The target is glutathione peroxidase from Saccharomycetales.

Target sequence: MSSFYDLAPLNKKGEPFSFSQLKGKVVLIVNVASECGFTPQYKELEELYKKHKEAGLEIIGFPCNQFGHQEQGTDEEIGQFCKLNYGVTFPILKKINVNGAEADPVYEYLKSQKSGIMGFKGIKWNFEKFLVDRNGKVHDRYSSLTKPHSIENTIVSLLNEKAAL

Starting minibinder sequence: GLRREMRRELREIKRRIKSMSAEEKRKALRELYKLVKEFARENPKEIYLMLLEAVEFSVREMEKHPNDEEDIENRLMAVAALAEEALQ

A model of the two together, with the target as the first chain:
Amino acid sequence: MSSFYDLAPLNKKGEPFSFSQLKGKVVLIVNVASECGFTPQYKELEELYKKHKEAGLEIIGFPCNQFGHQEQGTDEEIGQFCKLNYGVTFPILKKINVNGAEADPVYEYLKSQKSGIMGFKGIKWNFEKFLVDRNGKVHDRYSSLTKPHSIENTIVSLLNEKAAL
Amino acid sequence: GLRREMRRELREIKRRIKSMSAEEKRKALRELYKLVKEFARENPKEIYLMLLEAVEFSVREMEKHPNDEEDIENRLMAVAALAEEALQ
Repeated sequence: MSSFYDLAPLNKKGEPFSFSQLKGKVVLIVNVASECGFTPQYKELEELYKKHKEAGLEIIGFPCNQFGHQEQGTDEEIGQFCKLNYGVTFPILKKINVNGAEADPVYEYLKSQKSGIMGFKGIKWNFEKFLVDRNGKVHDRYSSLTKPHSIENTIVSLLNEKAAL
Repeated sequence: GLRREMRRELREIKRRIKSMSAEEKRKALRELYKLVKEFARENPKEIYLMLLEAVEFSVREMEKHPNDEEDIENRLMAVAALAEEALQ
């Protein structure tokens, strides 16, 4: 069993969101911030989600305030902002830390599976992305500078692979 | 030009960061900020403006806690990695 599917971060109500429900899906995980200059990436993420969710794509947003202090709101306010301003329909979970001693176990796992550029494992800024295949294996990691639409061909390739049963 | 100068600074950071003193790390982060600021001013593309925001934030956090060497090293590594990617 992949360690990815053992993860259970909290949703914005503080309830476990078990990753075991993601088995067989291609998953794109993104740390987000509502006040970041990259918030237009929410629109591209939603477009990918709408286009590919029936084929098995899931997108999960983790609000994080560690980069520019750009996610100050409560979990409820953050969720409302994303929905109202960008029409986000993919899950936005509870605000977490992604670096440091209090980093969420999801990000400790993801960072352990893929280094960034220059071998640096830490999350560098808002809107980094981790792409996980249908078997829970971290396929790739993308920096803040990678636009969501540029990942689409890789997403489609992974969606066309069969999950190991 | 500025692109070459920035690439040279990034190579130096990558090569030396583990042996840099705390003062050298602070200076390196400030120097990178100066270069990125000038570069983004001359090349105001979204990607370089975001890089500037990230480096500026890192300098501000460093100046608030100038003796937190581990945090400064991590911030320097992070912004150097972003800059190297942006220049590709």

Everything said here about binding comes from computed structures and predicted outcomes, with nothing measured in the lab.

The first variant is E84F, in helix 4 of the binder, where the glutamate rests against the target's M118. It ranks worse than the starting design, which remains the incumbent, the best design so far. The phenylalanine makes no lasting contact with the target. Elsewhere, the binder's L10 picks up the target's I117 and M118, and its K14 forms a hydrogen bond to the M118 backbone, but these gains do not rescue the variant. An aromatic ring beside a methionine is often a good pairing, yet this one seems poorly placed to make it.

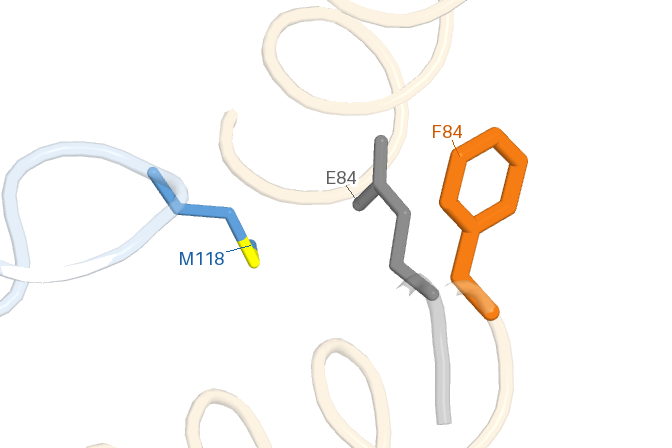
E84F beside the target's M118, with the old side chain in gray, the new one in orange and the target's residue in blue. Here and below, any dashes link polar atoms that lie close in one sampled model; the text counts only contacts that most of the models share.

A78I enlarges a helix 4 alanine that sits against the target's F120 and K124. Predicted affinity decreases sharply, and the model can no longer place the binder on the target with confidence. That leaves no new contacts to interpret. A likely explanation is that the helix comes very close to the target here, with room for a methyl group but not for a branched side chain.

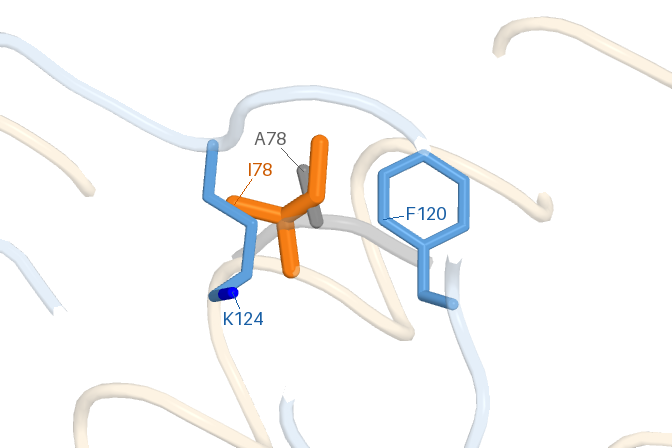
A78I with the target's F120 and K124.

One turn along, L82I alters a binder leucine that leans on the target's K124. This variant ranks far worse, again with no reliable binding arrangement. Leucine and isoleucine are the same size, so shape is the probable cause. Isoleucine branches right next to the backbone, which changes where its bulk falls and makes it somewhat less comfortable in a helix.

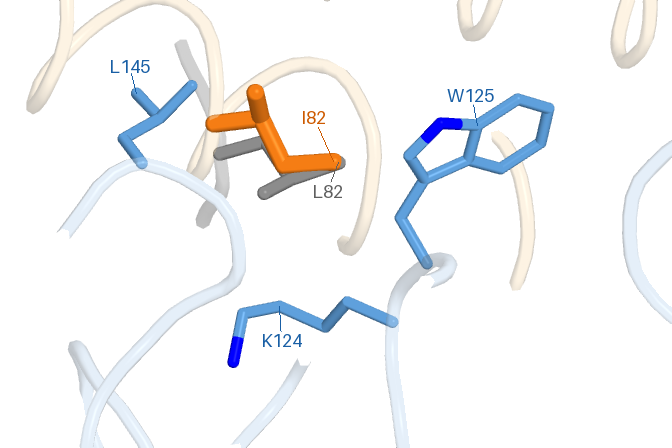
L82I with the target's K124, W125 and L145.

E84Y returns to the binder glutamate that touches the target's M118. The result is a large decrease in predicted affinity, and the binder's position becomes uncertain. With both phenylalanine and tyrosine losing to glutamate, the site appears to prefer a flexible, polar side chain to a rigid ring.

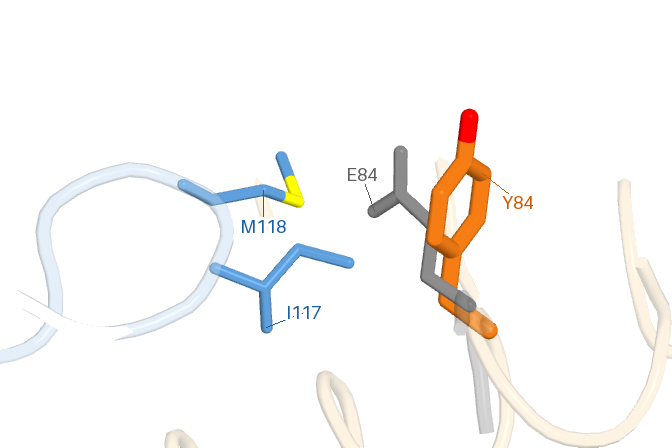
E84Y with the target's I117 and M118.

N74A trims an asparagine earlier in helix 4 that only grazes the target's F120. It ranks much worse, and the prediction fails to settle on a convincing complex. So light a contact does not explain so large a loss, especially since alanine usually suits a helix. The starting design stays the incumbent.

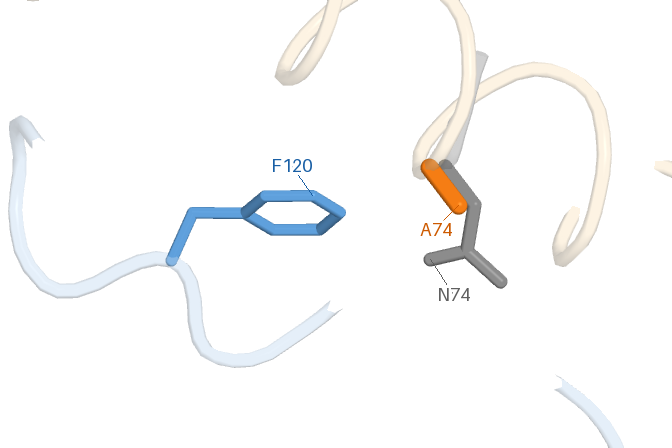
N74A next to the target's F120.

In A81F, a ring replaces the helix 4 alanine nestled among the target's I117, M118 and K124. Predicted affinity decreases. The phenylalanine still touches I117 and M118, but the contact with K124 is gone. The extra hydrophobic surface finds no new partner, and it may be a poor match for a spot that includes a charged lysine.

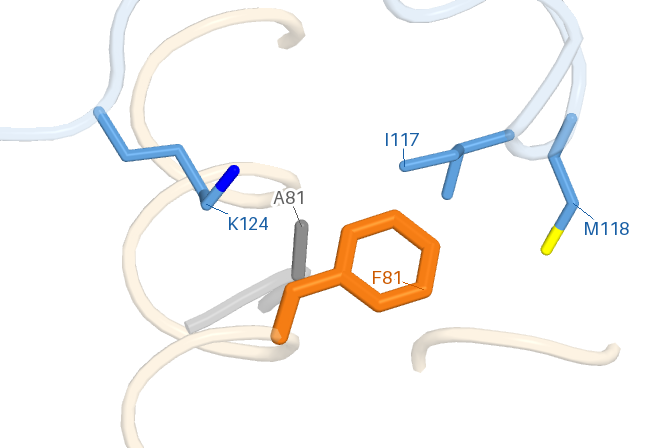
A81F among the target's I117, M118 and K124.

A54I moves to helix 3 of the binder, where the alanine lies against the target's W125. The variant ranks better and becomes the incumbent. Isoleucine keeps the tryptophan contact and also reaches the target's F38, while the binder's M50 and E53 lose touch with W125. A compact, branched hydrophobic group probably fills the space beside the tryptophan more snugly than a methyl group can.

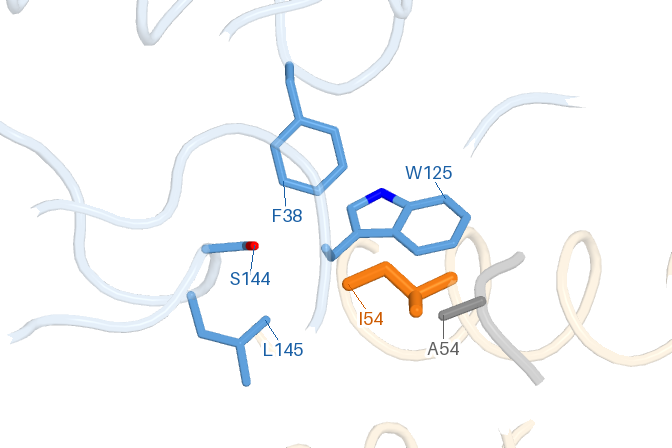
A54I with the target's F38, W125, S144 and L145.

On that new background, K64L swaps out a lysine near the end of helix 3 that just brushes the target's E71. It ranks worse than the incumbent. The leucine has no steady partner on the target. Even a loosely placed positive charge may be useful near a glutamate, and leucine gives up that attraction without adding any packing.

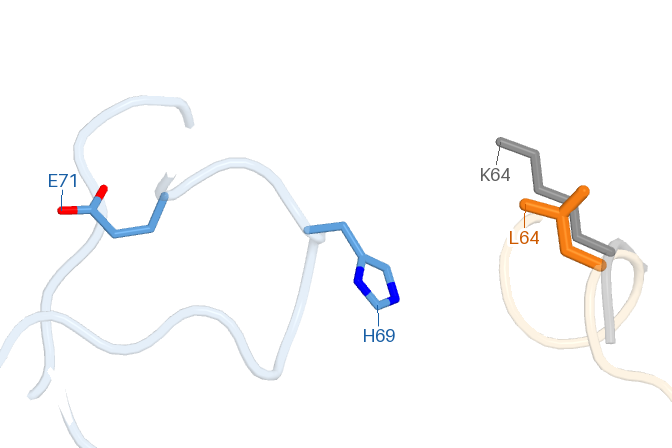
K64L near the target's H69 and E71.

I54L revisits the binder's new isoleucine, which contacts the target's F38 and W125. Predicted affinity decreases steeply. Leucine holds on to W125 but misses F38. Since the swap preserves size and hydrophobicity, the fit apparently depends on where the side chain branches. Leucine is preferred at binder position 82 and isoleucine here, so the two cannot be treated as interchangeable.

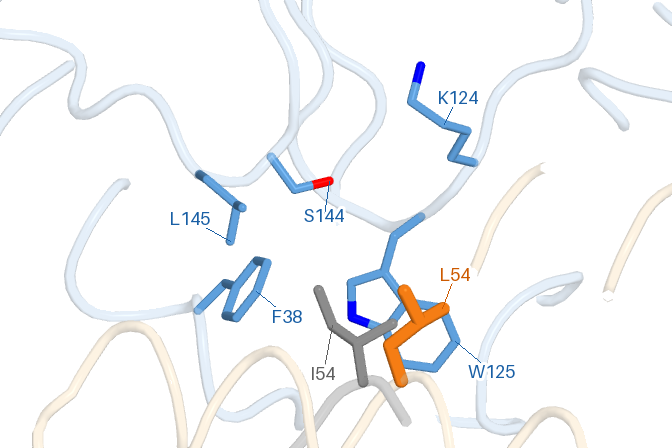
I54L with the target's F38, K124, W125, S144 and L145.

S58G removes the side chain of a helix 3 serine that makes faint contact with the target's W125. This one ranks far below the incumbent. Glycine keeps no regular contact with the target, though there was little to lose. The larger cost may lie within the binder, since glycine loosens helices and this one presents I54 and F57 to the target's tryptophan.

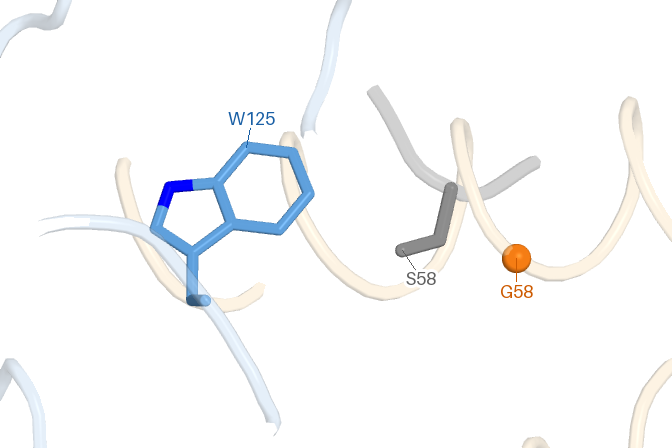
S58G beside the target's W125.

Further along helix 3, E61L replaces a glutamate that skims the target's H69, Q70 and E71. Predicted affinity decreases. The leucine does settle against the target's G68, but a new contact is not necessarily a useful one. This stretch of loop is largely polar, and it plausibly suits a side chain that is at ease in water.

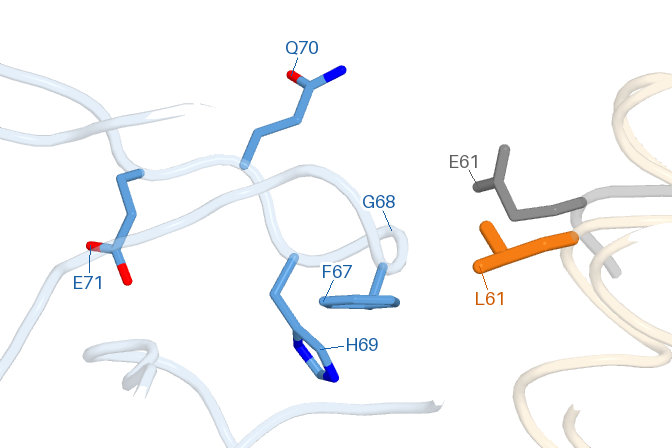
E61L along the target's F67, G68, H69, Q70 and E71.

A81E puts a charge on helix 4, at an alanine that in the incumbent touches the target's I117 and M118. Predicted affinity increases, and the new incumbent carries A54I/A81E. The glutamate lies against the target's G116, I117, M118 and K124, forms hydrogen bonds to the backbone of I117, M118, G119 and F120, and makes a salt bridge with K124. The binder's E84 also gains a contact with the target's I117, while its I54 loses the one with F38.

The target's loop seems to act as a nest for a negative charge, with backbone NH groups donating hydrogen bonds and the lysine balancing the charge. That would explain why glutamate helps where phenylalanine does not. Judging by its isoleucine, methionine and phenylalanine, the loop looks hydrophobic, but its backbone offers quite different chemistry.

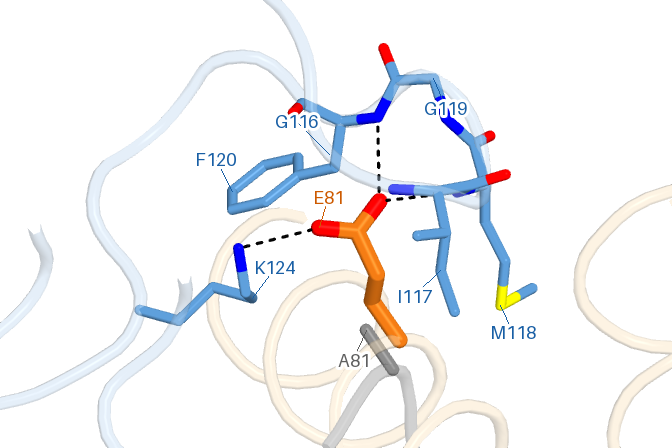
A81E with the target's G116, I117, M118, G119, F120 and K124.

E85D shortens a helix 4 glutamate that hydrogen-bonds to the target's S143 and rests on its L145. The variant ranks worse. Aspartate preserves the bond to S143 but no longer touches L145. Glutamate's extra methylene probably lets it do both jobs, with the stem against the leucine and the tip at the serine.

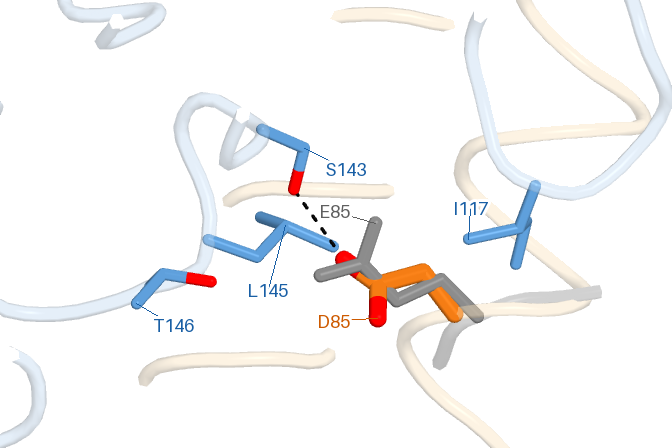
E85D with the target's I117, S143, L145 and T146.

D71L changes an aspartate early in helix 4 that has no consistent contact with the target. It ranks better and joins A54I/A81E in the incumbent. The leucine does not engage the target either, but the binder's M50 now touches the target's S144, and its R75 forms a hydrogen bond to the backbone of the target's K124. The benefit is presumably indirect. Leucine may steady the helix or adjust how it sits, although the contacts do not reveal how.

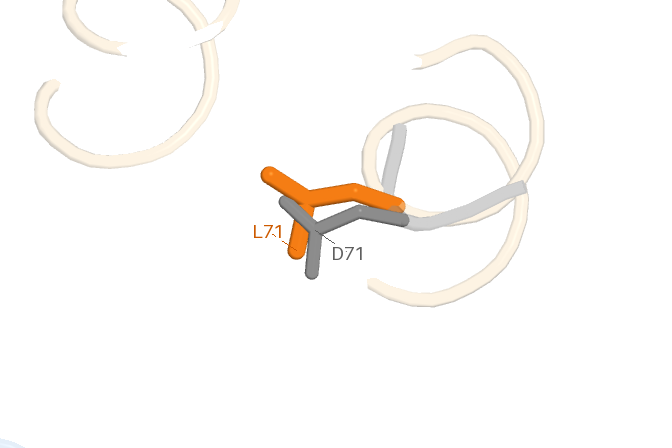
D71L, with no target residue close enough to be drawn.

I54F places a ring on helix 3, where the incumbent's isoleucine touches the target's W125. Predicted affinity decreases substantially. Phenylalanine contacts both K124 and W125 on the target, but the binder's M50 loses S144. The larger, flatter side chain may nudge the helix out of its preferred seat. Isoleucine thus outranks alanine, leucine and phenylalanine at this position.

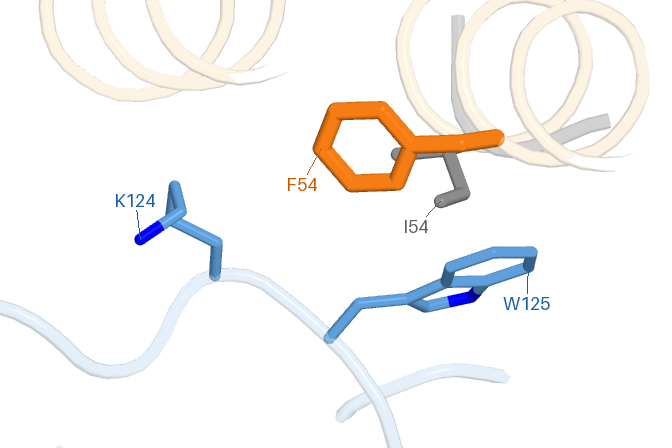
I54F with the target's K124 and W125.

The best design overall is A54I/D71L/A81E. It ranks far better than the starting design, and its interface is predicted with confidence.

Final sequence: GLRREMRRELREIKRRIKSMSAEEKRKALRELYKLVKEFARENPKEIYLMLLEIVEFSVREMEKHPNDEELIENRLMAVAELAEEALQ

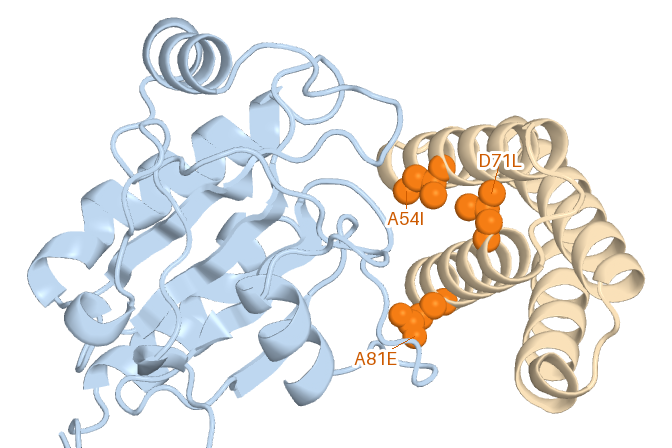
The final complex, with the target in pale blue, the binder in pale orange and the side chains that differ from the start as orange spheres.

Against this target, the predictions favor a pair of helices laid across a surface made mostly of loops. On binder helix 4, they favor glutamate at 81, where it meets the target's backbone from I117 to F120 and pairs with K124. Around it, the preferred residues are a small alanine at 78, leucine at 82, and glutamates at 84 and 85, the latter long enough to reach both S143 and L145 on the target. Asparagine at 74 and leucine at 71 are also favored, for less clear reasons.

On binder helix 3, the predictions favor isoleucine at 54, which joins E53 and F57 around the target's W125. The binder's I47 and M50 cover the target's L145, and its E46 pairs with the target's K147, though these positions were never varied. Toward the end of this helix, serine at 58, glutamate at 61 and lysine at 64 are worth keeping despite their light contacts.

The changes to avoid, by these predictions, are aromatic rings at binder positions 54, 81 and 84, added bulk at 78, glycine at 58, and leucine along the polar edge at 61 and 64. Even conservative swaps at 54, 82 and 85 lower predicted affinity, which suggests that this surface rewards the exact length and branching of a side chain more than added hydrophobic area.